The target is a bacterial phosphotyrosine protein phosphatase I domain-containing protein.

Target sequence: MKRTRVLFLCTANSARSQMAEAFLRKHGRGSFEPFSAGLKPSEINPLTIEVMRERGIDLEAEGHRSKGLVEEFLKEQVHVGYLITVCGGAEENCPIYPWAGVREFWDLEDPAALEGSRDERLALFREVRDRIESRVMDFVEEHSQNSRREPD

Starting minibinder sequence: EYEKLLEAVRKGELNLEDYLEEGYEIYKNYDPFINSVDFAIDGSEYVYRLDKDKKTITAYEGLEKVEEYTLSEEQIQSVLDQLAKAEEKKRRRQ

Backbone model:
């Protein structure tokens, strides 16, 4: 059975989109082929790696890395069923991408924006991680019911 | 090449069926958040955005705008009609 490709996009591909990719792989029951990318790729945030390990997910062992939208998806004309932007900012939510089926926007707080102690920053990363996991599970449930009705 | 496509759009002469008959594929995607249609012709390094609210057509190389024109409502509808015809023909061939 054909897997549905899903591309999660945020600015740096360092936290939210990495979490979403990993959770869709974990909870998607083999029905989805998840990817993630950034408009200005950098490195996966060490706190992202840490909080995902608390959920039994080793991003590094799974081959996660920060990837550029232009270099690895636009130039390669990678077709996806869903393009999901997972960060704020109106300009960054609407990159040109003709090879997507459906666009979604998940308005998720940037966990890396908090200035604070390590414990305070970790708490926010955990909160955002849990919200993303929940949102991914909702996405899987919604699209399992809708997989028999292909979007136009 | 993007210059020819944009000129055809401005003149109301865009014909996407000609591309399909020559063996090219046409891809499109509607963005409801900005009310725009992104489209591309297979094999081209350029992609295009028809912004229905701003009434513009823009050619991009990657994420960089290379040229943009303001369009009349009639020109916009002509592009939308061509995209719809191309999509219908693509479904029939599959």
């Amino acid at each position: 059975m054909k897997r549905t490709r899903v591309l999660f996009l945020c600015t740096a591909n360092s936290a939210r989109s990495q979490m979403a990719e990993a959770f869709l792989r974990k909870h998607g029951r083999g029905s989805f082929e998840p990817f993630s990318a950034g408009l200005k790729p950098s490195e996966i945030n060490p706190l992202t790696i840490e909080v995902m390990r608390e959920r039994g997910i080793d991003l590094e062992a799974e081959g996660h890395r920060s990837k550029g939208l232009v270099e690895e998806f636009l130039k390669e004309q990678v077709h996806v069923g869903y393009l999901i932007t997972v960060c704020g900012g109106a300009e960054e939510n609407c990159p040109i991408y003709p090879w997507a089926g459906v666009r979604e926007f998940w308005d998720l707080e940037d966990p890396a924006a908090l200035e604070g102690s390590r414990d305070e920053r970790l708490a926010l990363f955990r909160e955002v991680r849990d919200r993303i996991e929940s949102r991914v599970m909702d996405f899987v449930e919604e699209h399992s019911q809708n997989s028999r009705r292909e979007p136009d | 090449e993007y210059e020819k496509l944009l000129e055809a759009v401005r003149k109301g002469e865009l014909n996407l069926e000609d591309y399909l008959e020559e063996g090219y594929e046409i891809y499109k995607n509607y963005d409801p958040f900005i009310n725009s249609v992104d489209f591309a012709i297979d094999g081209s390094e350029y992609v295009y955005r028809l912004d229905k609210d701003k009434k513009t057509i823009t050619a991009y190389e990657g994420l960089e705008k290379v040229e943009e024109y303001t369009l009349s409502e009639e020109q916009i509808q002509s592009v939308l009609d061509q995209l719809a015809k191309a999509e219908e023909k693509k479904r029939r061939r599959q």

All structures here are computed, and every effect on binding is a prediction drawn from them, not a measurement.

What happens with glutamine in place of Asn29 and glutamate in place of Asp31, both on the binder's first strand?

The variant ranks far worse than the starting design and cannot be placed reliably on the target. Asn29 hydrogen-bonds to the target's Ala100 backbone and Arg103, while Asp31 forms a salt bridge with that arginine. Each edit keeps the chemistry but adds a carbon, so the extra length may misplace either group.

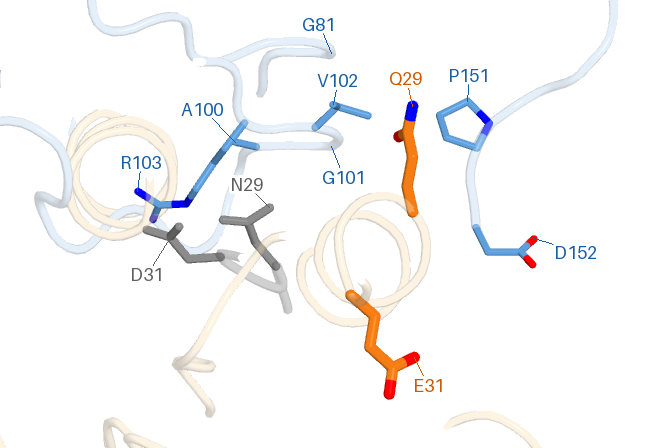
Gln29 and Glu31 overlaid on the earlier pose near target Ala100 and Arg103, with old side chains gray, new ones orange and target residues blue. Each close-up shows one of several predicted models, with close polar atoms joined by dashes; the description keeps to bonds found in a majority of the models.

How does tyrosine in place of Asp38, on the binder's second strand, fare?

It is a far poorer predicted binder, with no dependable pose. Asp38 lies against the target's Ile96 and Pro98, hydrogen-bonds to the Tyr97 backbone and pairs with Arg103. A bulky, neutral ring cannot form that salt bridge and probably crowds the site.

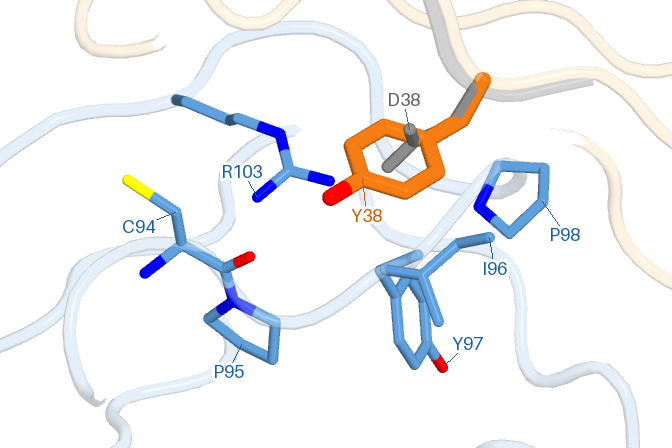
Tyr38 overlaid on the earlier pose beside target Ile96, Tyr97, Pro98 and Arg103.

What about tryptophan in place of Asn29, with leucine in place of Phe39?

The pair is predicted to be very harmful, leaving the binding mode uncertain. Phe39, on the second strand, only grazes the target's Pro98. Losing Asn29's hydrogen bonds to a large ring seems the likelier cause, though the edits are not separated.

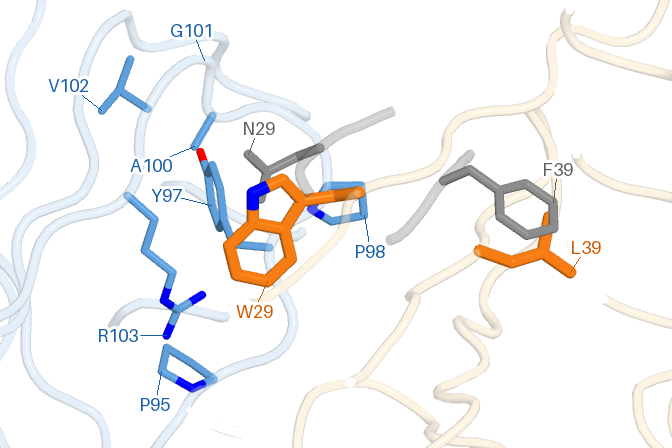
The Trp29 and Leu39 edits near target Pro98, Ala100 and Arg103.

What does serine in place of Asn29 do?

This design ranks better and becomes the current lead. Ser29 keeps the hydrogen bonds to the target's Ala100 backbone and Arg103 and still rests on Pro98 and Ala100, but no longer presses against the arginine. A small hydroxyl may make the same bonds with less crowding.

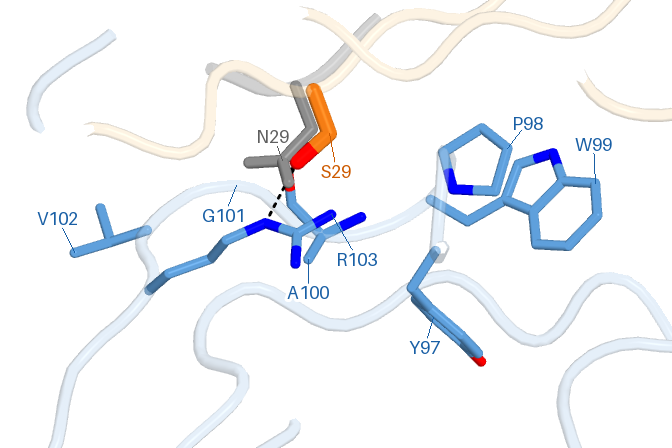
Ser29 among target Pro98, Ala100 and Arg103.

Where do valine in place of Ser29 and alanine in place of Asp38 leave the design?

It ranks far worse than the current lead, and its docking is unresolved. Neither new side chain can hydrogen-bond, so the links that Ser29 and Asp38 make to the target's backbone and Arg103 would be lost. Small size alone appears insufficient.

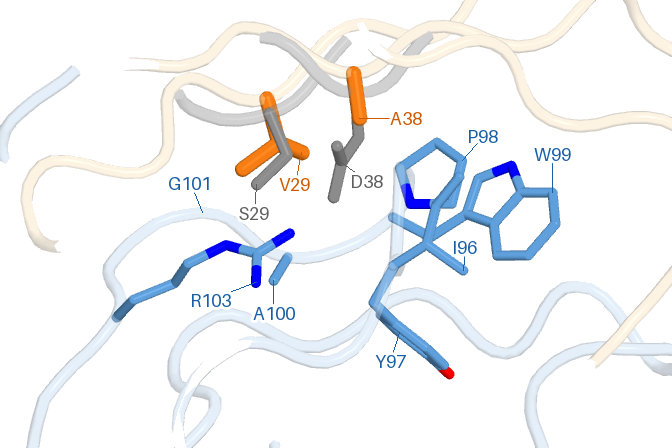
Val29 and Ala38 overlaid on the earlier pose near target Tyr97, Ala100 and Arg103.

And tyrosine in place of Ser29?

This edit alone makes a far poorer predicted binder, without a trustworthy pose. Tyrosine has a hydroxyl too, but at the end of a ring, probably too far out to take over serine's bonds to the target's Ala100 and Arg103.

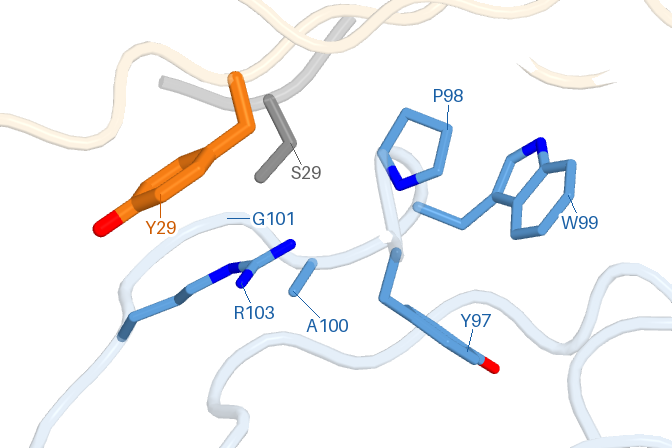
Tyr29 near target Pro98, Ala100 and Arg103.

What comes of phenylalanine in place of Tyr27 and methionine in place of Asp38?

Together they are predicted to be very harmful, and no convincing complex emerges. Tyr27, on the first strand, leans on the target's His79 and Trp99. Phenylalanine preserves its ring, whereas methionine gives up Asp38's charge and hydrogen bonding, making it the stronger suspect.

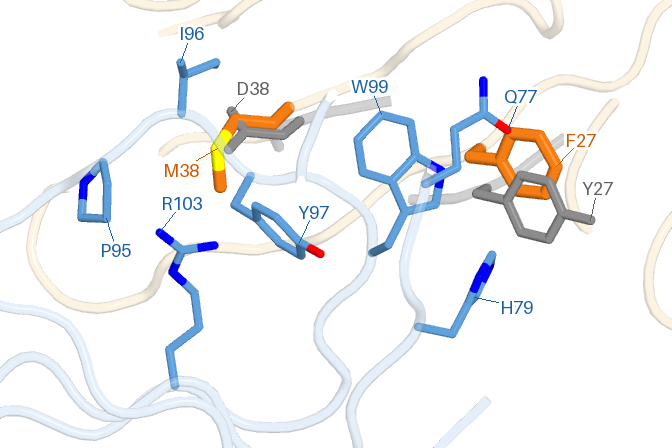
Phe27 and Met38 with target His79, Tyr97, Trp99 and Arg103.

How do leucine in place of Tyr27 and isoleucine in place of Ser29 compare with the current lead?

They rank far worse, with the binder's placement in doubt. Leucine removes the flat ring beside the target's His79 and Trp99, and isoleucine puts a branched hydrocarbon where serine hydrogen-bonds. Either could be responsible.

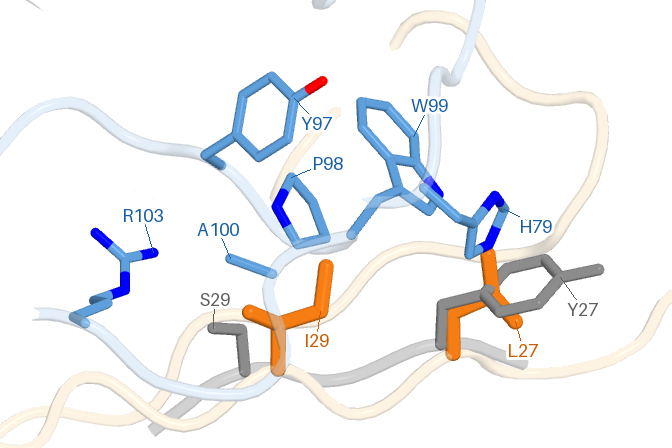
Leu27 and Ile29 overlaid on the earlier pose near target His79, Trp99, Ala100 and Arg103.

What does phenylalanine in place of Tyr27 do by itself?

It is predicted to be harmless, ranking about level with the current lead, which keeps Tyr27. Phe27 meets the target's His79 and Trp99 as tyrosine does, so the hydroxyl looks dispensable. This points to Met38 as the problem in the earlier pairing.

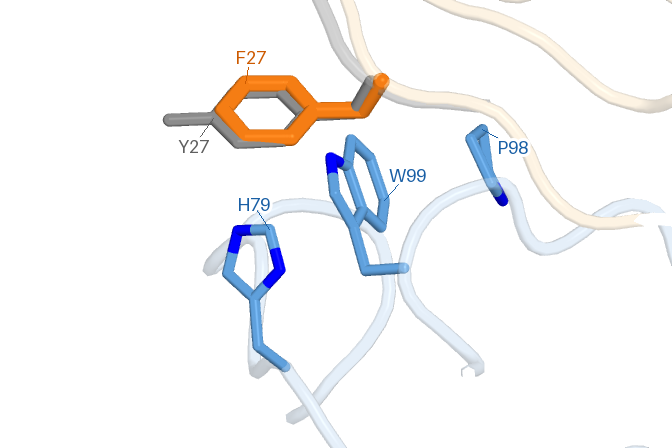
Phe27 beside target His79 and Trp99.

What follows from asparagine in place of both Ser29 and Asp38?

The result is a far poorer predicted binder. Asn29 hydrogen-bonds to the target's Tyr97 and Ala100 backbone, and the binder's Ser44 gains a backbone bond to target Gln77, but neither edited residue now bonds to Arg103. Asn38 still touches Ile96 and Pro98 yet loses aspartate's bond to Tyr97. Since Asn29 is tolerated in the starting design, the missing charge at 38 probably matters most.

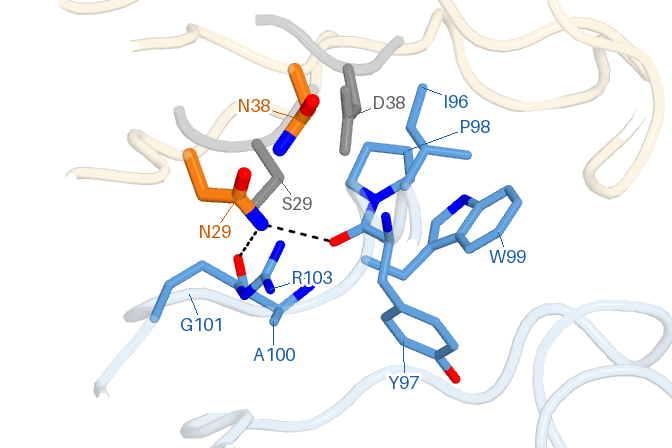
Asn29 and Asn38 near target Ile96, Tyr97, Ala100 and Arg103.

What about glycine in place of Asp31 and histidine in place of Phe33, in the loop after the first strand?

This trial ranks far worse. Gly31 forfeits the salt bridge to the target's Arg103, and His33 touches Glu91 instead of lying along Arg103, Glu104 and Phe105. The binder's Ser29 also loses its bond to Arg103, while its Ile34 and Ala40 leave target Cys94 and Trp99, respectively. The loosening seems to spread beyond the edited sites.

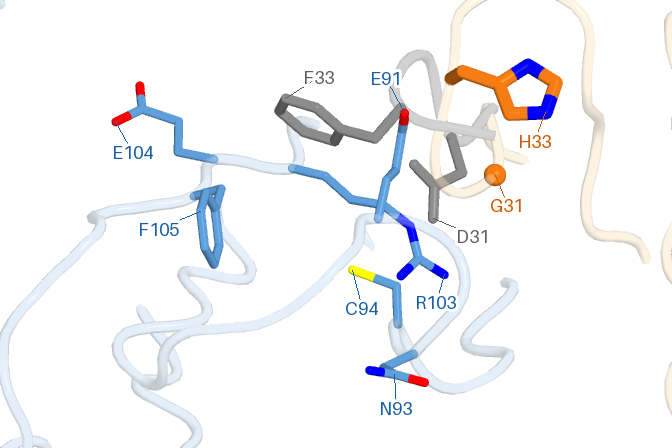
Gly31 and His33 with target Glu91, Arg103 and Phe105.

How does the binder respond to arginine in place of Phe33 and leucine in place of Gly62?

It is a better predicted binder, and both edits enter the current lead. Arg33 rests against the target's Cys94 and Phe105, with no salt bridge seen. In another binder loop, Gly62 scarcely reaches the target, while Leu62 settles against Val70 and Lys75 on a target helix. The added nonpolar contact plausibly helps, but neither edit is tested alone.

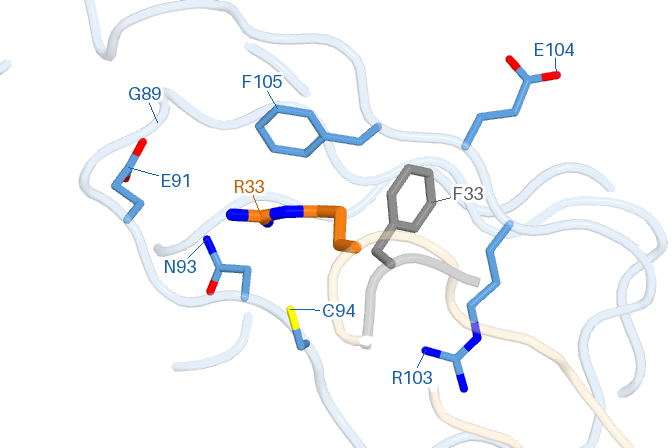
The Arg33 edit with target Glu91, Cys94 and Phe105.

What is the effect of lysine in place of Ser29?

Lysine is predicted to be very harmful, and the model finds no reliable fit. Its long side chain is unlikely to reproduce serine's short link to the target's Ala100 backbone, and its positive charge would sit near Arg103.

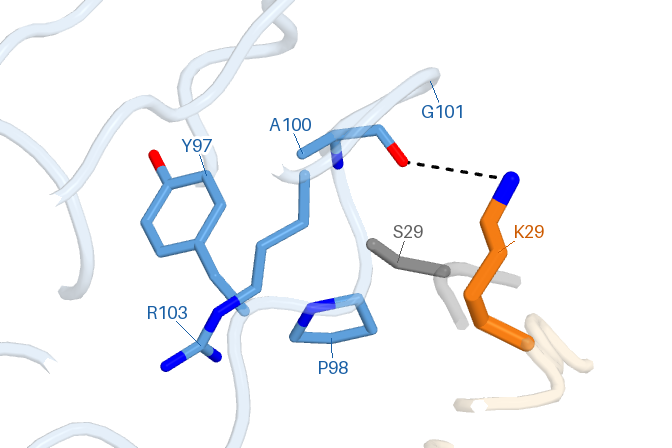
Lys29 near target Ala100 and Arg103.

How do asparagine in place of Asp38 and lysine in place of Leu63 turn out?

The design ranks far worse and has no settled pose. Asparagine again removes the charge facing the target's Arg103. Lysine replaces a nonpolar loop residue that lies against target Val70 and Leu74, so both edits may contribute.

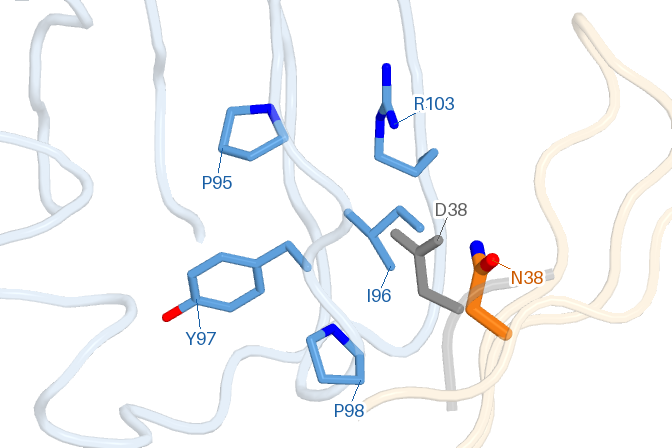
The Asn38 edit with target Ile96, Tyr97, Pro98 and Arg103.

What happens with tyrosine in place of Ala40 and alanine in place of Leu62?

The variant is a poorer predicted binder. On the second strand, Tyr40 keeps alanine's contacts with the target's Pro98 and Trp99 and adds a hydrogen bond to Gln77. Ala62, however, only brushes the target helix that leucine sits against. That loss may outweigh the new bond, or the tyrosine may itself fit poorly.

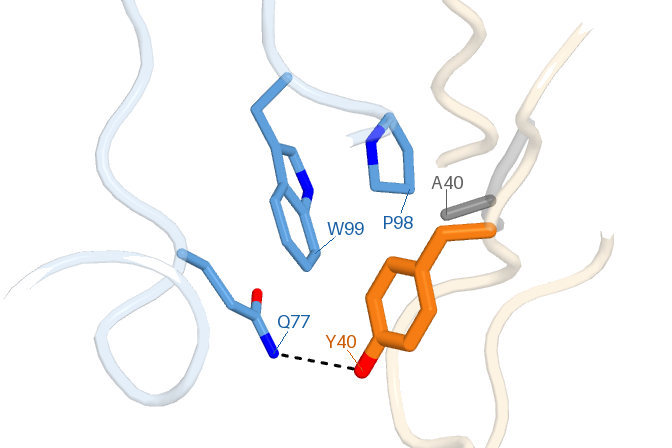
The Tyr40 edit beside target Gln77, Pro98 and Trp99.

And proline in place of Lys28, with phenylalanine in place of Arg33?

They rank far worse, so the current lead stands. Position 28 hardly meets the target's Pro98 and Ala100 with either residue, and Phe33 keeps Phe105 but loses Cys94. These modest contact changes do not explain so large a drop. Proline may distort the first strand just beside Ser29.

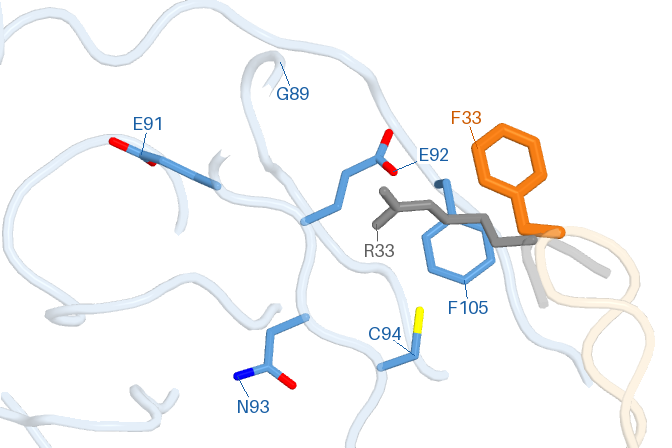
The Phe33 edit with target Cys94 and Phe105.

The best design overall carries Ser29, Arg33 and Leu62. It ranks far better than the start, and its interface is predicted with confidence.

Final sequence: EYEKLLEAVRKGELNLEDYLEEGYEIYKSYDPRINSVDFAIDGSEYVYRLDKDKKTITAYELLEKVEEYTLSEEQIQSVLDQLAKAEEKKRRRQ

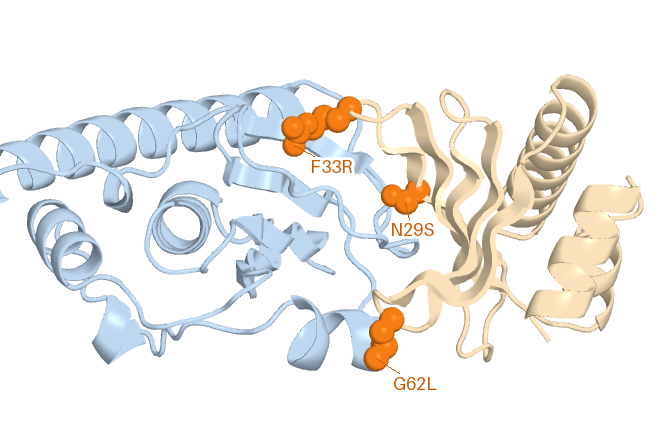
The whole final complex, with the target pale blue, the binder pale orange and side chains that differ from the start as orange spheres.

What does this target want from a binder?

The predictions favor short polar side chains around the target's Arg103 and the backbone of Tyr97 and Ala100: serine at binder position 29 and aspartate at 31 and 38. Every variant that replaces either aspartate ranks far worse, as does every one with a long, aromatic or nonpolar residue at 29, though many carry a second edit.

Around this center, they favor tyrosine or phenylalanine at 27 against the target's His79 and Trp99, and leucines at 62 and 63 against the helix bearing Val70. Arginine at 33 is supported in combination with Leu62. The binder's Ala40, Val47, Arg49 and Tyr60 cover the target's loop from Cys94 to Trp99, though the latter three are untested. Above all, the predictions argue against adding bulk or removing negative charge next to the target's Arg103, and they suggest caution with proline in the binder's first strand.